The target is a bacterial helix-turn-helix domain-containing protein.

Target sequence: RRHHPKNEPLMTDIRANEIATMLDKLMQEKSSYLDPDLTLATLSRKLCIPAKQISIAINLVHQKNISRVINDYRIEYAKRALLTSDESITQIMMSSGFQTKSNFNREFSRITGMTPTAFRKQYEGENKSNLNCST

Starting binder: QLTLEEKALINFQAYQAYYEAKLILELKKKDPGRAKRVARKLKRYYRYELERTKNKRFKEILRAFFRILDFILKGKPPKQ

Predicted structure:
């Protein structure tokens, strides 16, 4: 999102919003972000839209690259999986579409400000969060 | 006045809350104790989101979800 050259023959706002909406629908309804092999090329084939146009549209609409959009969806899923299951952090990382713990932990921390373990512990139903009564 | 990104996030979170409600109601049939523990976690998580969000529609969706979570936690909802 460093350059917005107004004089270049860029995609219209209507077309960019259309592509972004198609992508978001694919992510939301098909959970495509869970596929660890998801790439811009895969999305291009699934949407029948040239990869460059997807990249341009996402940058215009979300001010992100496609990897950031995919990882944002993956981490939002992982946050819920941490709360709704007893699966290990590694199992949740893999089911969220991440291939390495390093990448998962970095992205989780970037988005939430905490580790996956701390996040899960923060919402436990015991009196751990009620500290003013010397629990 | 929402951006497309904000609409997408709200829609995704609404899908997640709906799916989680179905998951917990099904879990209650098999393991009621675990269903209550999960419901407490989700209520704590979504209470934070309810306090933070400025979107009135999302607040209403979360309030409806809280009624489902309270049903699971209390075991017998008030009749309305």
């Amino acid at each position: 999102r460093r350059h917005h050259p107004k004089n270049e023959p860029l995609m219209t706002d209507i077309r960019a919003n259309e592509i972004a909406t198609m992508l978001d629908k694919l992510m939301q309804e098909k959970s495509s972000y869970l596929d660890p092999d998801l790439t811009l090329a895969t999305l291009s084939r699934k949407l029948c839209i040239p990869a460059k146009q997807i990249s341009i549209a996402i940058n215009l609409v979300h001010q992100k690259n496609i990897s950031r959009v995919i990882n944002d969806y993956r981490i939002e899923y992982a946050k819920r999986a941490l709360l709704t299951s007893d699966e290990s952090i590694t199992q949740i990382m893999m089911s969220s579409g991440f291939q390495t713990k390093s990448n998962f932990n970095r992205e989780f921390s970037r988005i939430t400000g905490m580790t996956p373990t701390a996040f899960r512990k923060q919402y436990e139903g015991e009196n751990k969060s009620n500290l003013n009564c010397s629990t | 006045q929402l951006t497309l990104e904000e609409k997408a996030l709200i829609n995704f979170q609404a899908y997640q809350a709906y799916y989680e409600a179905k998951l917990i109601l099904e879990l209650k049939k098999k393991d009621p104790g675990r269903a209550k523990r999960v419901a407490r976690k989700l209520k704590r998580y979504y209470r934070y989101e309810l306090e933070r969000t400025k979107n009135k529609r999302f607040k209403e969706i979360l309030r409806a979800f809280f009624r489902i979570l309270d049903f699971i936690l209390k075991g017998k909802p008030p009749k309305q």

None of these binders was made or assayed; their structures and binding effects are all computed predictions.

## Step 1: Q16F

Binder Q16, in helix 1, rested against target R80. With Q16F, predicted binding was stronger, and the variant became the current lead. The ring packed against target Y73, E76 and Y77, and burying it beside two tyrosines probably outweighed the contacts lost elsewhere, including binder E5's salt bridge to target K64.

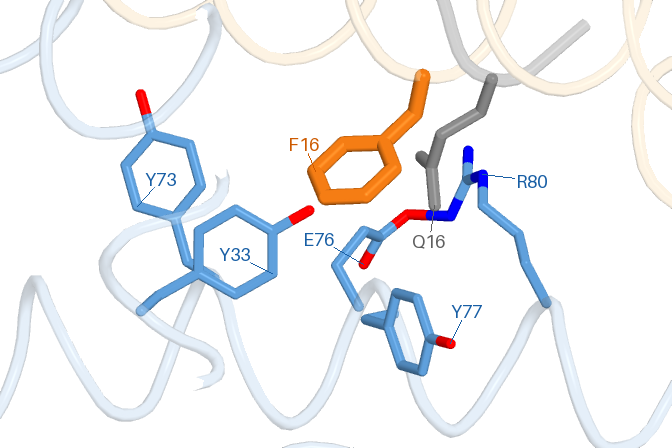
Q16F, with the old side chain in gray, the new in orange, and target residues including Y73, E76, Y77 and R80 in blue. The close-ups each come from a single predicted structure, whose polar contacts are dashed; a bond that most other predictions lack is treated as absent in the text.

## Step 2: E5A+A8I+Y19Q

In the binder's first helix, E5 lay against target Q63, A8 grazed V61 and H62, and Y19 brushed Y77. The modelled interface improved, and all three mutations were kept. A5 packed against target V61 and H62, I8 reached A20, D24 and H62, and Q19 had no lasting partner. Binder F12 also regained target Q28 and Y33. Better nonpolar packing may explain the gain, though no single mutation can be credited.

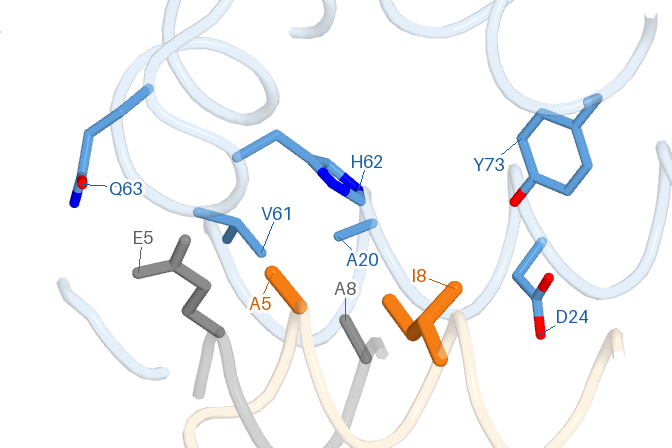
E5A+A8I near target A20, D24, V61, H62 and Q63.

## Step 3: R44L

Binder R44, in helix 2, leaned on target Y123 and hydrogen-bonded to the backbone of Y123 and E124. Predicted binding hardly changed, so the current lead stayed. Leucine packed against target Y123 and L131, perhaps making up for the lost hydrogen bonds.

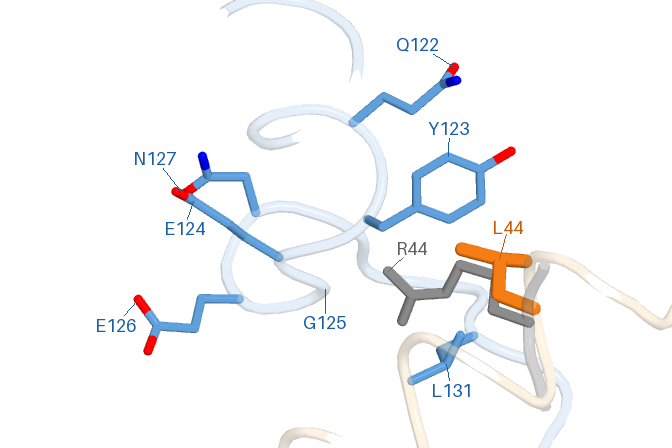
R44L beside target Y123, E124 and L131.

## Step 4: I8H+L9F+L42E

Binder I8 touched target A20, D24 and H62, L9 touched E76, and L42, in helix 2, covered L83 and T84. By the model, this variant was far less likely to bind. It had no reliable placement, so its contacts are unknown. Putting a charge against target L83 is one plausible cost.

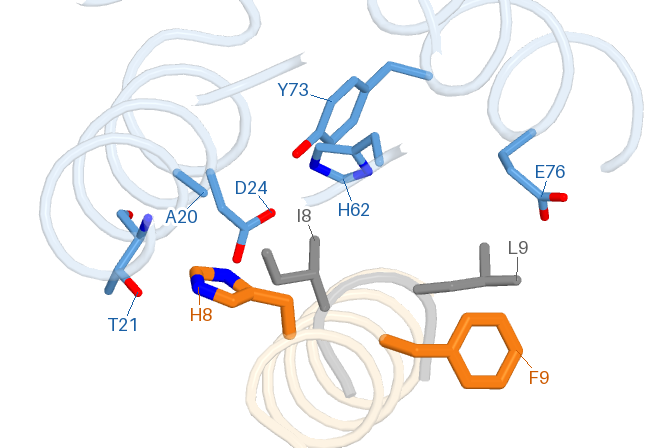
I8H+L9F overlaid on the current lead's pose, near target A20, D24, H62 and E76.

## Step 5: K41E

Binder K41, in helix 2, lay against target L83. The charge reversal was predicted to destabilize the complex severely, and no dependable binding geometry emerged. Glutamate offers less hydrocarbon for packing than lysine, and nearby target E124 may have repelled it.

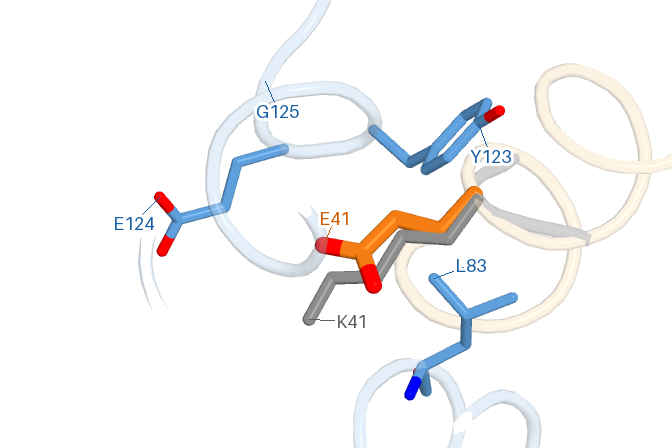
K41E overlaid on the current lead's pose, near target L83 and E124.

## Step 6: Y15T+F16W

Binder Y15 grazed target Q28, while F16 sat against E76, Y77 and R80. Predicted binding was much weaker, with no trustworthy arrangement of the chains. Tryptophan may have been too bulky, or the beta-branched threonine may have unsettled helix 1.

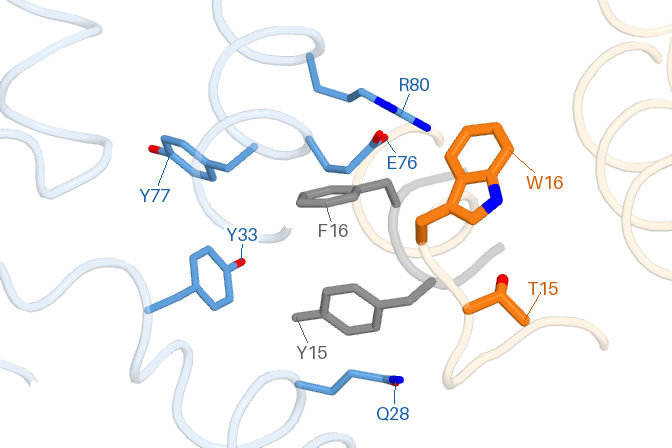
Y15T+F16W overlaid on the current lead's pose, near target Q28, E76, Y77 and R80.

## Step 7: A5L

Binder A5 nestled against target V61 and H62. With leucine there, the modelled interface deteriorated. L5 only skimmed H62, and binder I8 lost target A20 and D24. The larger side chain probably pushed this end of the helix away, so adding hydrophobic bulk reduced the local packing.

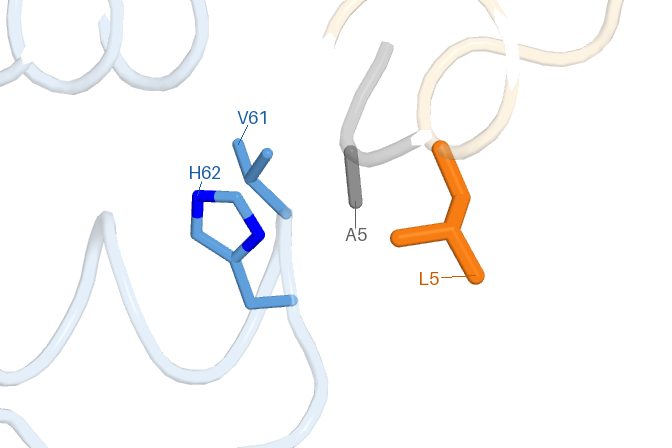
A5L beside target V61 and H62.

## Step 8: F16Y+E20L+R34N

Binder F16 contacted target E76, Y77 and R80, E20 formed a salt bridge with R80, and R34, in helix 2, brushed T84, S85 and D86. The variant was far less likely to bind, by the model, and could not be placed reliably. Leucine cannot keep the salt bridge, a plausible cause that was not tested alone.

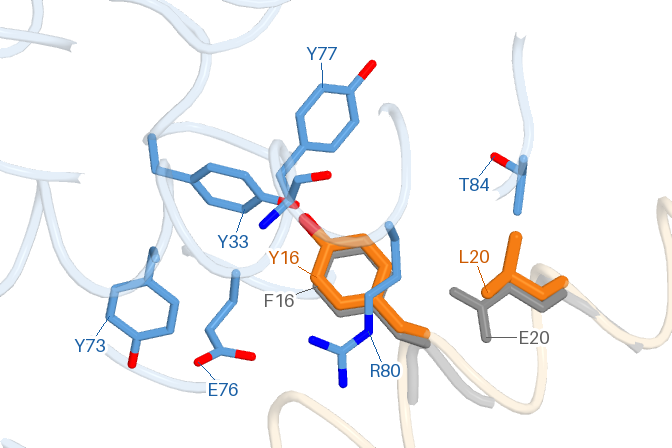
F16Y+E20L overlaid on the current lead's pose, near target E76, Y77 and R80.

## Step 9: Q13M+R34I

Both binder residues made only glancing contacts, Q13 with target E76 and R80, and R34 with T84, S85 and D86. Predicted binding became much weaker. M13 still grazed the same residues, and I34 had no persistent partner. These small contact changes do not explain so large a loss.

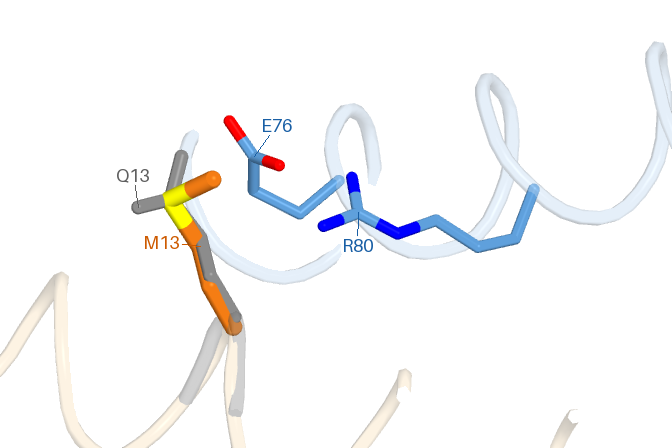
Q13M near target E76 and R80.

## Step 10: L42P+R44L

Binder L42 covered target L83 and T84, and R44 engaged Y123 and E124. The pair was predicted to destabilize the complex greatly, leaving its geometry uncertain. Since R44L alone was neutral, proline is the likely cause: it lacks the backbone amide hydrogen that a helix relies on.

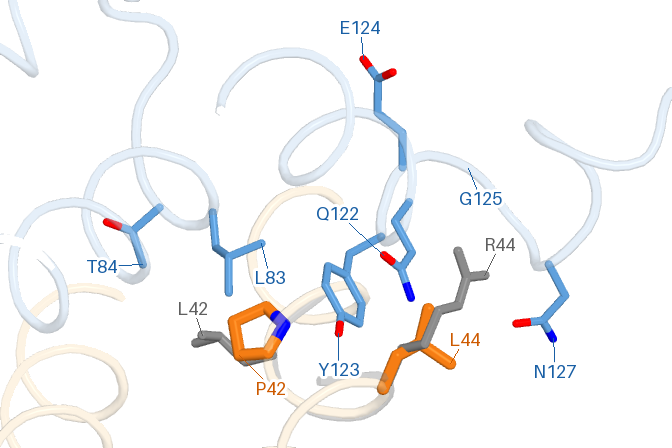
L42P+R44L overlaid on the current lead's pose, near target L83, T84 and Y123.

## Step 11: L42W

Binder L42, on target L83 and T84, was now changed alone. The modelled interface deteriorated sharply. Tryptophan touched target R80 and L83 but left T84, while binder Y45 lost its packing against R80 and Y46 its hydrogen bond to it. The large ring probably crowded these neighbors.

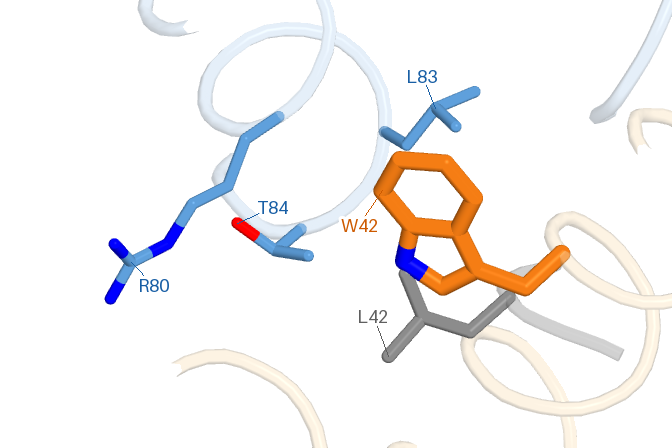
L42W among target R80, L83 and T84.

## Step 12: A5H+K41M+L42N

Binder A5 touched target V61 and H62, K41 touched L83, and L42 touched L83 and T84. Predicted binding was far weaker. H5 hydrogen-bonded to target H62, M41 packed against L83 and E124, and N42 hydrogen-bonded to R80. The new polar bonds apparently could not replace the nonpolar packing lost at positions 5 and 42.

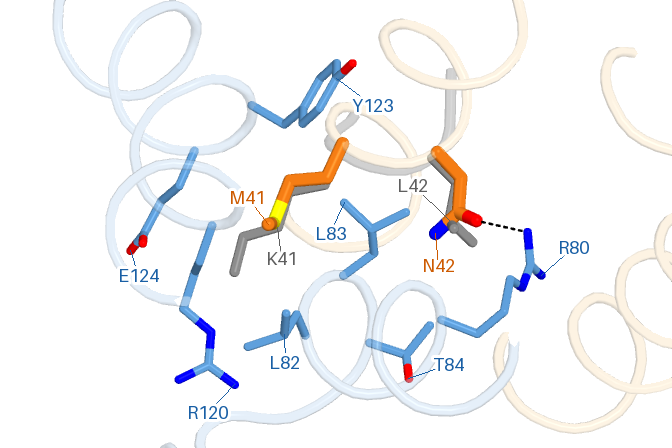
K41M+L42N near target R80, L83, T84 and E124.

## Step 13: F12Y

Binder F12, in helix 1, sat among target Q28, Y33, Y73 and E76. Adding a hydroxyl was predicted to destabilize the complex. Y12 kept Y73 and E76 but lost Q28 and Y33, suggesting that the ring had to shift to accommodate its polar tip.

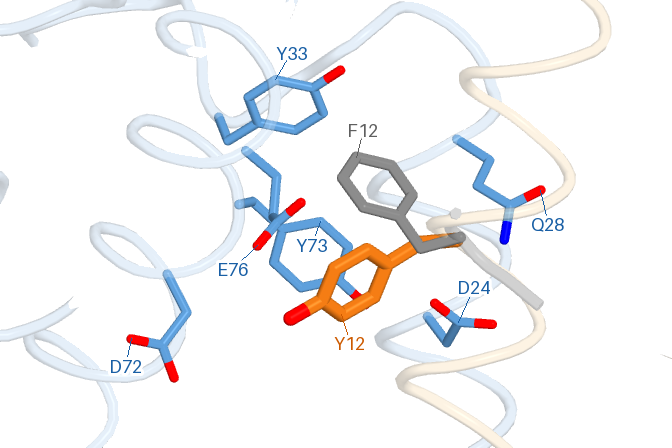
F12Y among target Q28, Y33, Y73 and E76.

## Step 14: A5F+I8F+L42T

Binder A5 and I8 together covered target A20, D24, V61 and H62, while L42 covered L83 and T84. By the model, binding became much less likely, and no convincing placement was found. Two rings may have overfilled the area around H62, while threonine offered less nonpolar surface than leucine.

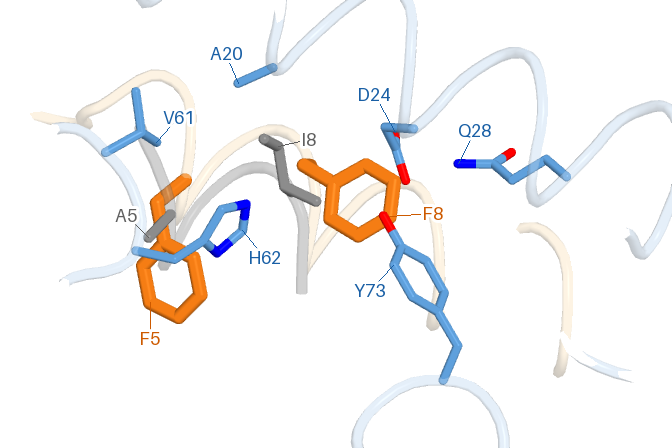
A5F+I8F overlaid on the current lead's pose, near target A20, D24, V61 and H62.

## Step 15: F12Y+Y15R+E20Q

Binder F12 contacted target Q28, Y33, Y73 and E76, Y15 grazed Q28, and E20 paired with R80. The modelled interface deteriorated greatly. Y12 hydrogen-bonded to the backbone of target D72 and R15 formed a salt bridge with D24, but Q20 merely rested on R80. F12Y was already unfavorable alone, and losing the R80 salt bridge may have added to the cost.

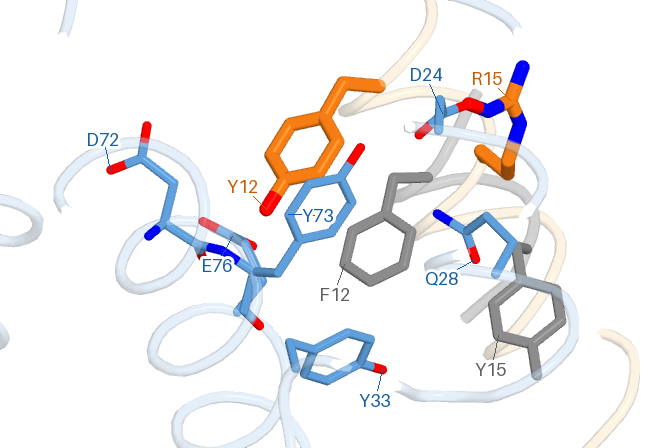
F12Y+Y15R near target D24, Q28, D72, Y73 and E76.

## Step 16: A5D+Y15F+R34Q

Binder A5 lay against target V61 and H62, while Y15 brushed Q28 and R34 brushed T84 through D86. Predicted binding was weaker. D5 hydrogen-bonded to target H62 but lost V61, F15 packed against Q28, and Q34 only skimmed D86. A carboxylate probably suits the nonpolar V61 poorly, though the other mutations may have contributed.

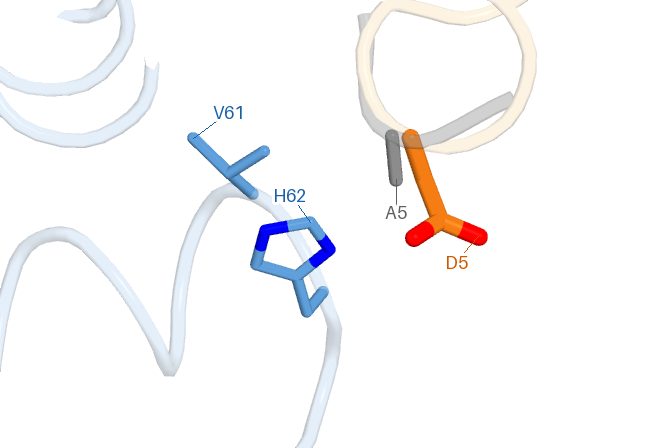
A5D beside target V61 and H62.

## Step 17: Y15K+F16L

Binder Y15 lightly touched target Q28, and F16 contacted E76, Y77 and R80. The pair was predicted to stabilize the complex, and this variant became the current lead. K15 packed against target Q28 and hydrogen-bonded to it, while L16 kept E76 and R80 but gave up Y77. Lysine's flexible reach may have helped, although neither mutation was tried alone.

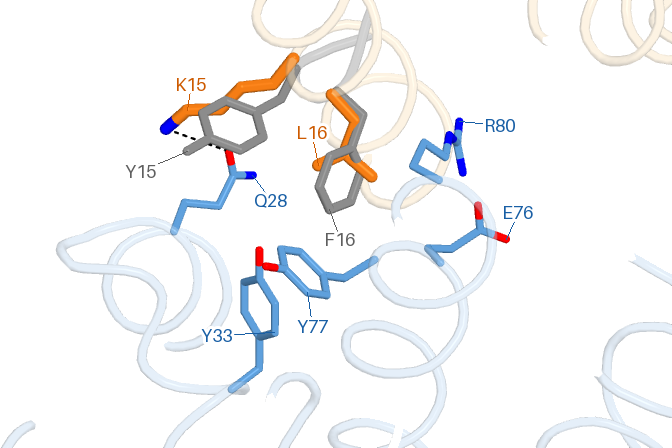
Y15K+F16L near target Q28, E76, Y77 and R80.

## Step 18: R40F+Y48H

In helix 2, binder R40 grazed target E126 and Y48 grazed Y123. Predicted binding stayed about level, and neither mutation was kept. F40 found no regular partner, while H48 hydrogen-bonded to target Y123. A bond at the rim may add little because water competes for it.

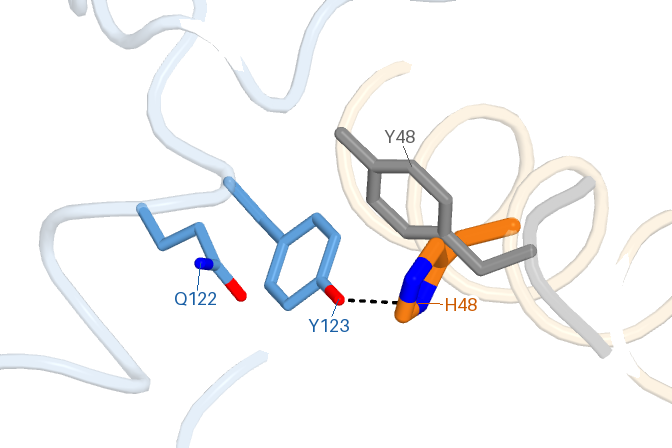
Y48H beside target Q122 and Y123.

## Step 19: L4V+K41P+L42Y

Binder L4, early in helix 1, touched target N17 and V61, K41 touched L83, and L42 touched L83 and T84. The modelled interface deteriorated severely. V4 and P41 kept their predecessors' partners, but Y42 retained only target T84. Proline may have strained helix 2, and tyrosine may have fitted poorly against L83.

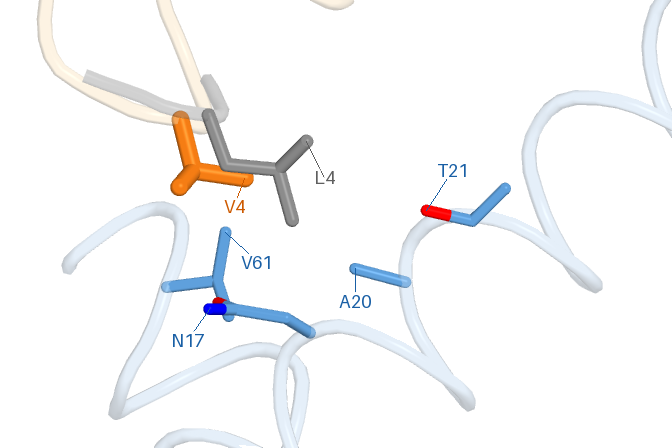
L4V near target N17 and V61.

## What the target wants from a binder

The best design came from step 17 and carried E5A+A8I+Y15K+Q16L+Y19Q relative to the start. Its predicted binding was far stronger than the starting binder's, and its interface was modelled with confidence.

Final binder: QLTLAEKILINFQAKLAYQEAKLILELKKKDPGRAKRVARKLKRYYRYELERTKNKRFKEILRAFFRILDFILKGKPPKQ

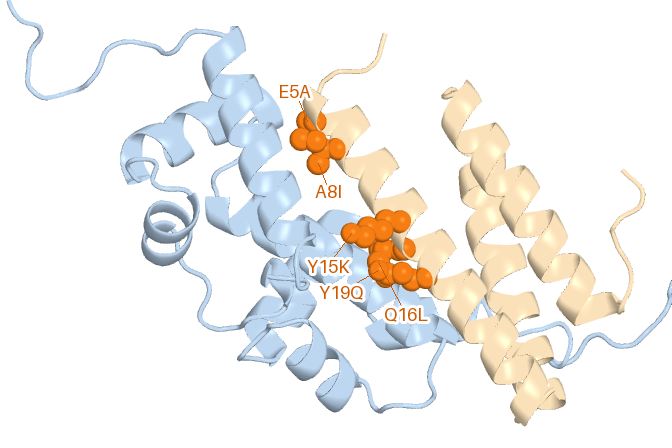
The final complex, with the target in pale blue, the binder in pale orange, and side chains that differ from the start as orange spheres.

On binder helix 1, the predictions favor closely sized nonpolar side chains: L4 and a small A5 against target V61, I8 against A20, D24 and H62, and F12 among Q28, Y33, Y73 and E76. Binder position 16 did better with phenylalanine than glutamine, and leucine served well alongside K15, which bonded to target Q28. An acidic binder E20 facing target R80 appears worth keeping, though it was never changed alone.

On helix 2, they favor keeping K41 on target L83 and L42 on L83 and T84. Binder Y45 packed broadly from target K79 to Y123, and Y46 hydrogen-bonded to R80, but neither tyrosine was varied. Binder positions 40, 44 and 48 tolerated the substitutions tried.

The predictions argue against extra bulk at binder positions 5 and 42, a hydroxyl at 12, a negative charge at 41, and proline within helix 2. Variants that gained hydrogen bonds while giving up snug nonpolar packing at 5 or 42 were predicted to bind more weakly.